Our target is a DUF3310 domain-containing protein: MRNLPERDPSKPAENQGLFHKFEVRRVDGSDAPGGKHHGCVYFVLDIDHDPYAVPAVLAYADACEATHPLLAENLRAQHGGRVPAPPRALARQEGGGHYKDMAIQPVEYIHKNGLGYFEGNVVKYISRWRKKGGAEDLKKARHYIDLLLELESGRANMG

We start from this 82-residue minibinder: NSLLSKGEIITLPFPVGDFEKELKVPGKVLGKPPSNLQELSDFFDKLEKTEAFKKLSEDEQIAVIDKYVKEFKEFSKKKANQ

Predicted structure:
Amino acid sequence: MRNLPERDPSKPAENQGLFHKFEVRRVDGSDAPGGKHHGCVYFVLDIDHDPYAVPAVLAYADACEATHPLLAENLRAQHGGRVPAPPRALARQEGGGHYKDMAIQPVEYIHKNGLGYFEGNVVKYISRWRKKGGAEDLKKARHYIDLLLELESGRANMG
Amino acid sequence: NSLLSKGEIITLPFPVGDFEKELKVPGKVLGKPPSNLQELSDFFDKLEKTEAFKKLSEDEQIAVIDKYVKEFKEFSKKKANQ
Repeated sequence: MRNLPERDPSKPAENQGLFHKFEVRRVDGSDAPGGKHHGCVYFVLDIDHDPYAVPAVLAYADACEATHPLLAENLRAQHGGRVPAPPRALARQEGGGHYKDMAIQPVEYIHKNGLGYFEGNVVKYISRWRKKGGAEDLKKARHYIDLLLELESGRANMG
Repeated sequence: NSLLSKGEIITLPFPVGDFEKELKVPGKVLGKPPSNLQELSDFFDKLEKTEAFKKLSEDEQIAVIDKYVKEFKEFSKKKANQ
């Protein structure tokens, strides 16, 4: 859409849709009348404050890699650290079970997925057991699973 | 009941072996008694952020959780039988 509405201040962000948010100029001047990019349309992502921007940029890197390998490399190098790296050959990670090699810290995973108290403790204990508590951490993780099962069983039977 | 003590500081008794210990927390942290699993989860999320709860060992923390899960289940069962 080339003629975007102005932001409606009476609506929250999730109800705005597309709106005129940025003024975009090309540094080389090619957007001027008569230029190659005159009248071009842009969708601009705030890398710093939009939680969807980095995933979108990395998807773009995948899409353009065959024709623009340097652009894809640069985008991944600059932004890949903000999205937890996918497990590279996780089945081939020999000798290492360290959670520091994972892209996501347990507390971040718990928070971003909105896990409740019981599920969060399951993740906490199962994530650290090899490095810290050993079998006792496995028993604690199991304990929180058992509590969830009891609470779900009681909820299903209360009706 | 023990989850809804009056005033600014409430006392949550919990077992440790053959002994009973007390956890003193700001009353505003706990609010009304939880009536479903989500509210119980939210209650524990709030409790674990208090300095009093953080000072407990992990075994003591679990003892607190176990006691109040049991009380939640008994409350929920009594209400369902009414």

Every structure here, and every verdict on whether binding rises, falls or holds, is computed rather than measured.

Here's the takeaway for our first design, Glu58Phe with Ala80Asp: predicted binding deteriorates sharply. The binder's Glu58 forms salt bridges with target Lys124, Arg128 and Lys140, while its Ala80 only grazes target Met158. The variant cannot be placed reliably on the target. Losing those charge pairs is the likely cause, though Asp80 may contribute.

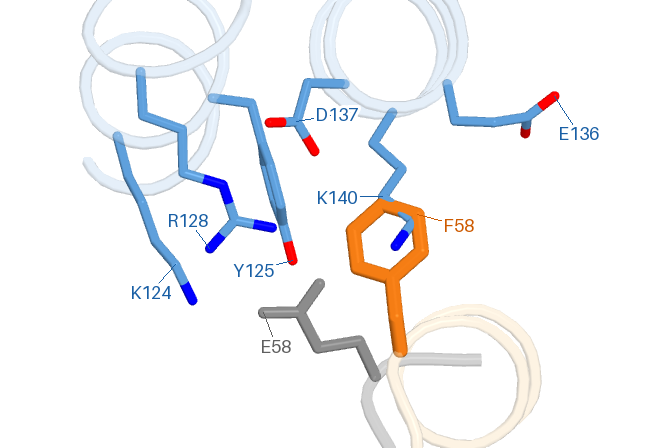
Glu58Phe overlaid on the earlier pose near target Lys124, Arg128 and Lys140, with the old side chain gray, the new one orange and target residues blue. Throughout, dashed lines are the polar contacts of just the one model drawn; the discussion ignores those that don't recur across predictions.

A quick pass on Phe44Leu with Lys73Arg: this seems to hurt modelled binding badly. Phe44, in the binder's first helix, rests against target Tyr117 and Phe118, and Lys73, in its third, pairs with target Glu150. No dependable complex emerges. Since arginine keeps the charge, we might suspect the lost aromatic ring.

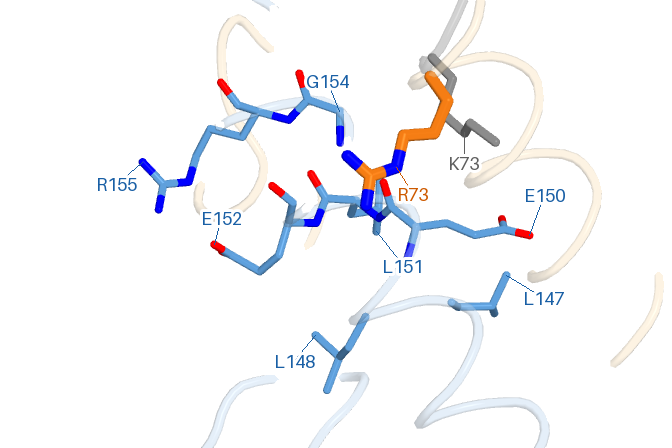
Lys73Arg overlaid on the earlier pose, near target Glu150 and Leu151.

Per the prediction, Phe44Leu with Ile65Met appears to compromise binding severely. Both original side chains touch target Tyr117, and with both replaced, the binder's placement becomes uncertain. Suspicion of Leu44 grows, although we haven't seen it alone.

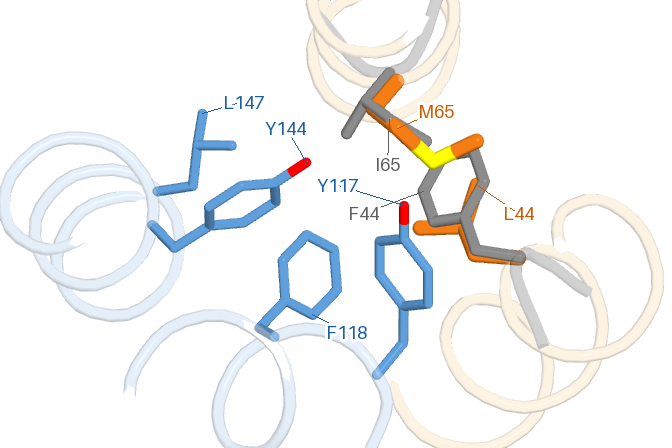
Ile65Met and Phe44Leu overlaid on the earlier pose, with target Tyr117, Phe118, Tyr144 and Leu147.

The design with Gly27Ala and Ile62Glu is expected to bind far worse. Gly27 sits in a binder loop with no lasting target contact, whereas Ile62 lies against target Lys140 and Tyr144. We get no trustworthy complex, perhaps because partly burying a carboxylate costs more than the nearby lysine repays.

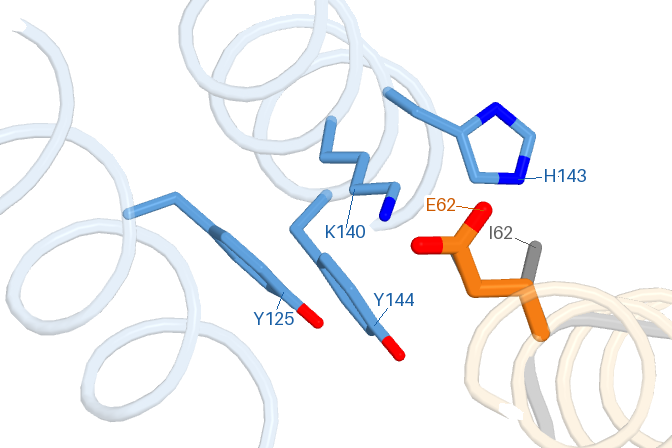
Ile62Glu overlaid on the earlier pose, near target Lys140, His143 and Tyr144.

The takeaway for Asp45Leu with Lys73Leu: predicted binding improves, and this design replaces the starting one as the incumbent. Binder Leu45 meets target Tyr117 as the aspartate did, without bringing a charge to the ring. Binder Leu73 trades the salt bridge for packing against target Glu150 and Leu151. The binder also shifts, so its Leu37, Val69 and Phe72 reach target Leu148, Leu147 and Met158, respectively. Broader nonpolar contact plausibly explains the gain, but the credit belongs to the pair.

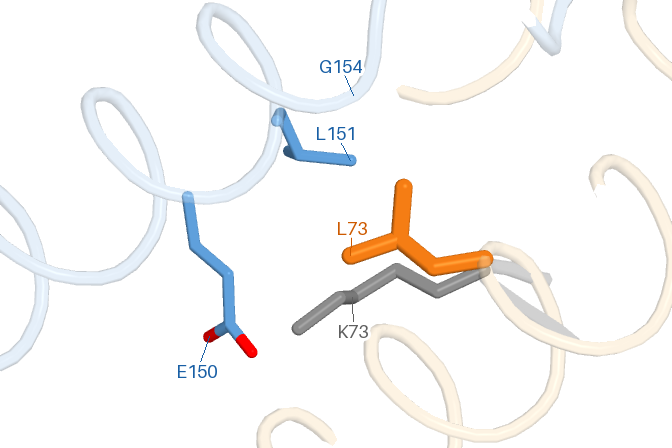
Lys73Leu beside target Glu150, Leu151 and Gly154.

A quick look at Phe44Tyr with Leu73Asp: computed binding seems to suffer heavily, and no convincing arrangement is found. Tyrosine adds a hydroxyl to the ring that meets target Tyr117 and Phe118. Aspartate removes the leucine that lay against target Leu151 and would put a negative charge beside target Glu150, so repulsion is a reasonable guess.

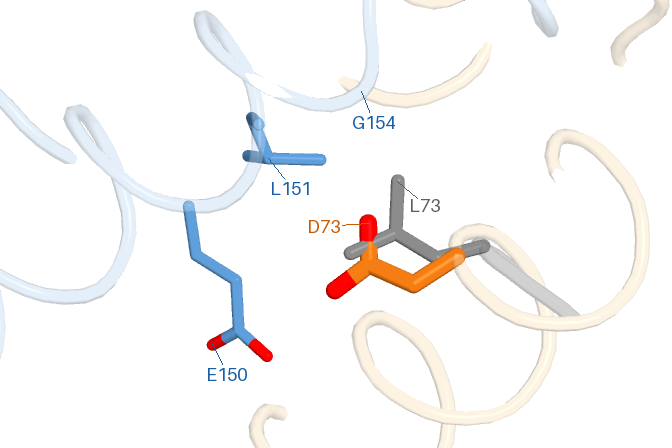
Leu73Asp overlaid on the earlier pose, beside target Glu150, Leu151 and Gly154.

By the calculation, Phe44Trp with Glu58Val appears to weaken binding greatly. We have no reliable complex to inspect, but either substitution could be responsible. Tryptophan may crowd target Tyr117 and Phe118, and valine offers no charge to target Lys124, Arg128 and Lys140.

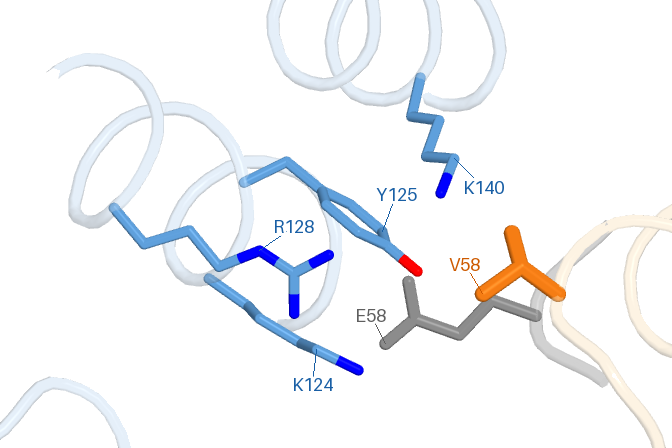
Glu58Val overlaid on the earlier pose, with target Lys124, Tyr125, Arg128 and Lys140.

The design with Asn36Ser and Glu58Arg probably binds far worse, says the prediction. In a binder loop, Ser36 gives up only a faint touch on target Met158. Binder Arg58 gains a salt bridge to target Asp137, but forfeits the glutamate's bridges and sits near the positive target Arg128. The binder shifts, parting its Leu37 from target Leu148 and its Ile62 from target His143. Apparently this mostly basic patch prefers an acid.

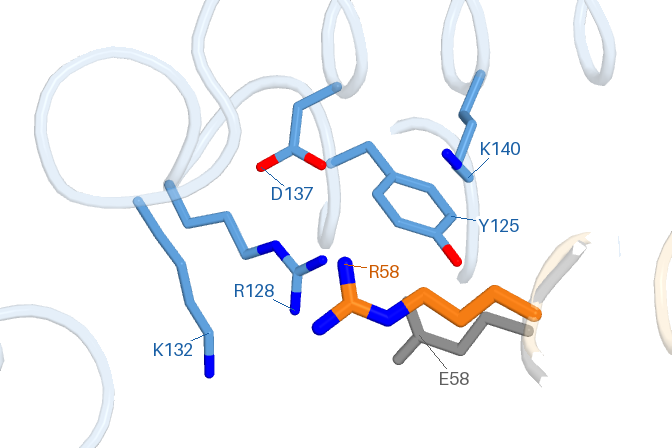
Glu58Arg near target Arg128, Asp137 and Lys140, with the old binder overlaid on the new pose.

Here's the takeaway for Leu37Ile with Ile65Ala: modelled binding improves, and both substitutions join Leu45 and Leu73 in the new incumbent. Binder Leu37 touched target Phe118, Leu148 and Leu151; isoleucine keeps Leu151 and reaches target Arg155. Binder Ile65 leaned on target Tyr117, whereas alanine merely brushes target Tyr144 and Leu147. As the binder resettles, its Ser76 meets target Met158, while its Asp59, Phe72 and Ala80 lose contact with target Lys140, Met158 and Asn157, respectively. A smaller residue at 65 may let the helices seat better, but the contacts don't clearly explain the gain.

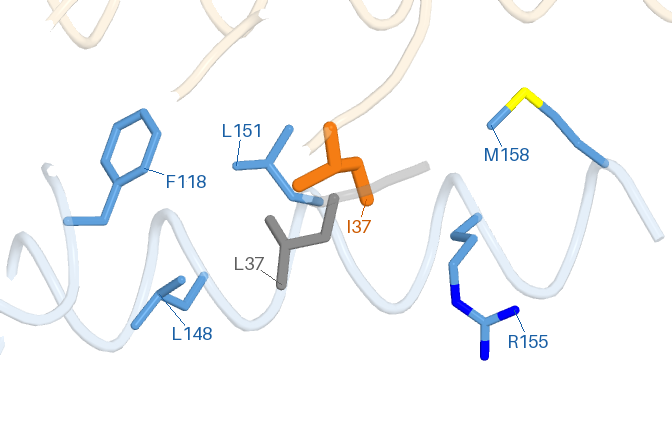
Leu37Ile among target Phe118, Leu148, Leu151 and Arg155.

A quick pass on Phe44Tyr with Ser76Asp: predicted binding seems to fall steeply. Yet binder residue 44 still meets target Tyr117 and Phe118, and residue 76 still meets target Met158, so the contacts offer no explanation. Stripping water from a new hydroxyl or carboxylate could be the hidden cost.

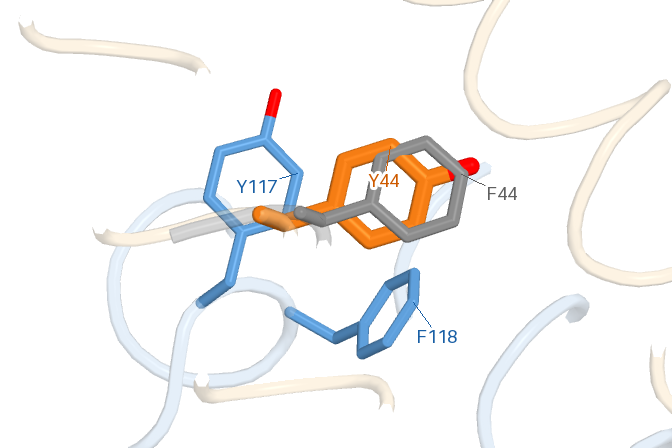
Phe44Tyr against target Tyr117 and Phe118.

Per the modelling, Ile37Tyr with Phe44Met appears to be neutral, and the incumbent stays. Binder Tyr37 leaves target Arg155, lies across target Phe118, Leu148 and Leu151, and hydrogen-bonds to target Glu119. Binder Met44 keeps the phenylalanine's aromatic partners. A ring at 44 thus looks dispensable here: flexible, nonpolar methionine may fill the space adequately, or Tyr37 may offset a loss.

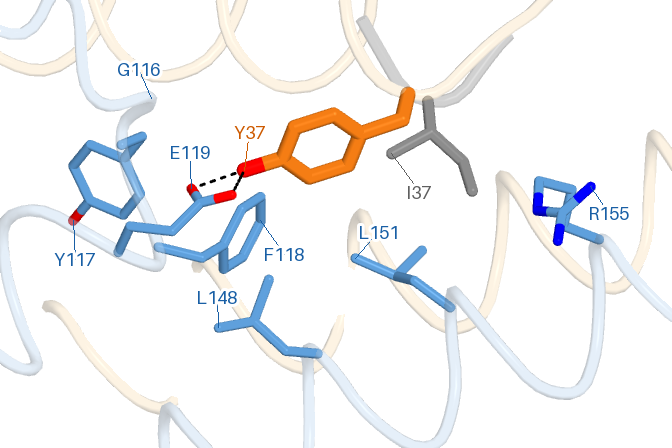
Ile37Tyr with target Phe118, Glu119, Leu148, Leu151 and Arg155.

The design with Ile37Leu and Ser41Asn is predicted to bind about as well as the incumbent, and isn't carried forward. Binder Leu37 holds target Leu151 but lets go of Arg155. Binder Asn41 preserves the serine's hydrogen bond to the backbone of target Tyr117 and adds contact with target Gly116, suggesting that either small polar side chain serves.

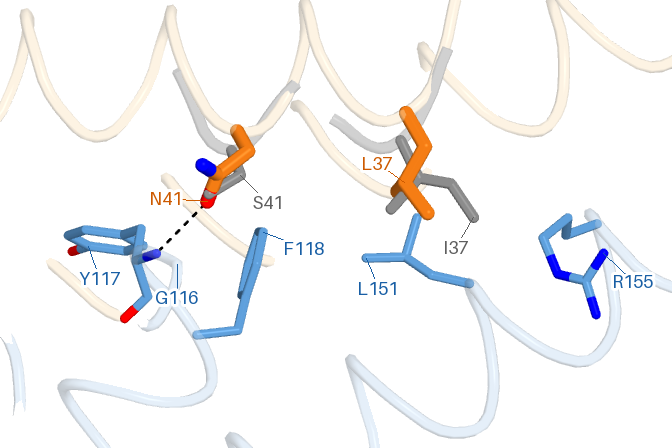
Ser41Asn and Ile37Leu with target Gly116, Tyr117, Leu151 and Arg155.

The takeaway for Ile37Tyr with Ser76Val: computed binding holds steady, so we keep the incumbent. Binder Tyr37 again exchanges target Arg155 for wider nonpolar contact and a hydrogen bond to target Glu119. Valine touches target Met158 just as serine did. A richer set of contacts need not bring a net gain.

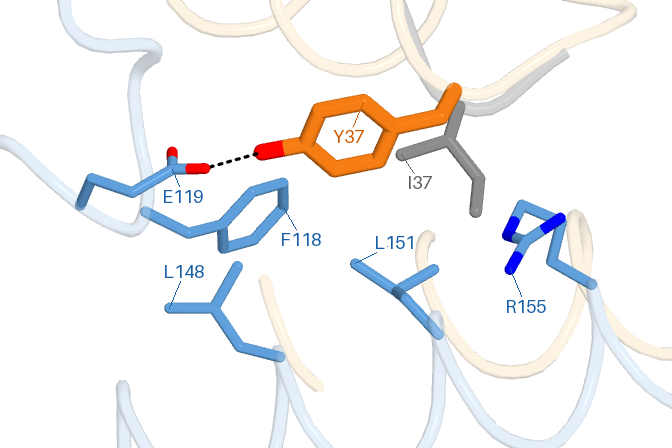
Ile37Tyr near target Phe118, Glu119, Leu148 and Leu151.

A quick look at Leu40Val with Ala80Met: the pair seems binding-neutral in the prediction, and neither is kept. The shorter binder Val40 still reaches target Phe118 and Leu151, while binder residue 80 moves from target Met158 to Asn157. The binder's Ile37 swaps target Arg155 for Glu152 and Met158, its Ser41 gains target Phe118, and its Ser76 loses target Met158. These exchanges may simply cancel.

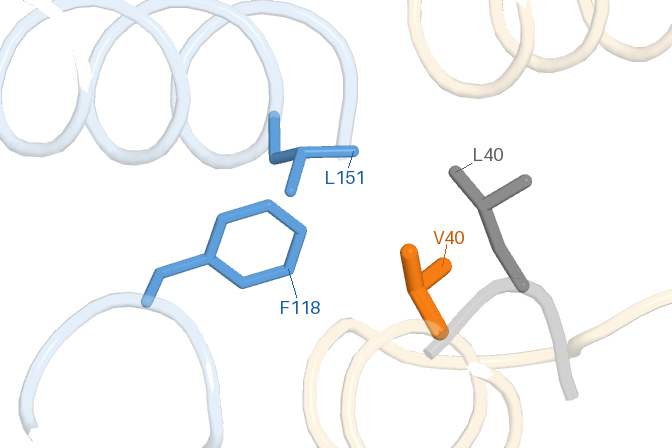
Leu40Val against target Phe118 and Leu151.

By the calculation, Glu58Asn with Ile62Leu appears to compromise binding. Binder Asn58 hydrogen-bonds to target Tyr125 and touches target Lys140, but cannot form the glutamate's salt bridges. Binder Leu62 retains target His143 and Tyr144 while losing Lys140, which now pairs with binder Asp59. That new bridge presumably falls short of replacing the old ones, though the leucine may share the blame.

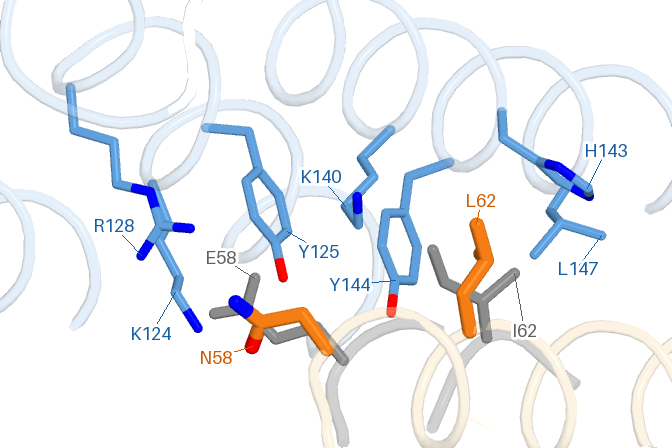
Glu58Asn and Ile62Leu with target Lys124, Tyr125, Arg128, Lys140, His143 and Tyr144.

Our best design overall carries Leu37Ile, Asp45Leu, Ile65Ala and Lys73Leu. Its interface is modelled with confidence, and it is predicted to bind far better than the start: NSLLSKGEIITLPFPVGDFEKELKVPGKVLGKPPSNIQELSDFFLKLEKTEAFKKLSEDEQIAVADKYVKEFLEFSKKKANQ

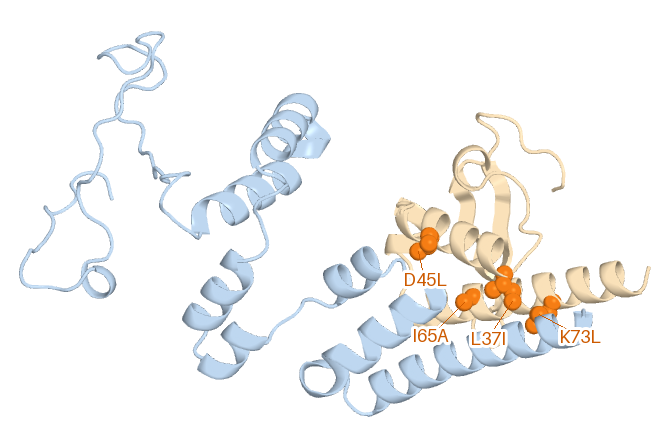
The final complex, with the target pale blue, the binder pale orange and the substituted side chains as orange spheres.

So what does this target want? The predictions favor a nonpolar binder face over target Tyr117, Phe118 and Leu151, built from Ile37, Leu40, Phe44 and Leu45 on the first helix and Val69, Phe72 and Leu73 on the third. They also favor keeping binder Glu58 against target Lys124, Arg128 and Lys140, since every design that replaces it fares worse. Nearby, binder Ile62 covers target Tyr144 and binder Asp66 hydrogen-bonds to target His143, while a small polar residue at binder position 41 engages the backbone of target Tyr117.

Binder position 37 accepts isoleucine, leucine or tyrosine, and alanine suffices at 65. At 44, phenylalanine is the safest choice and methionine is tolerated alongside Tyr37, whereas leucine, tyrosine and tryptophan appear only in much poorer designs. Because substitutions always come in pairs here, each preference is an inference, but the predictions steer us away from acids at binder positions 62, 73, 76 and 80, and from giving up the acid at 58.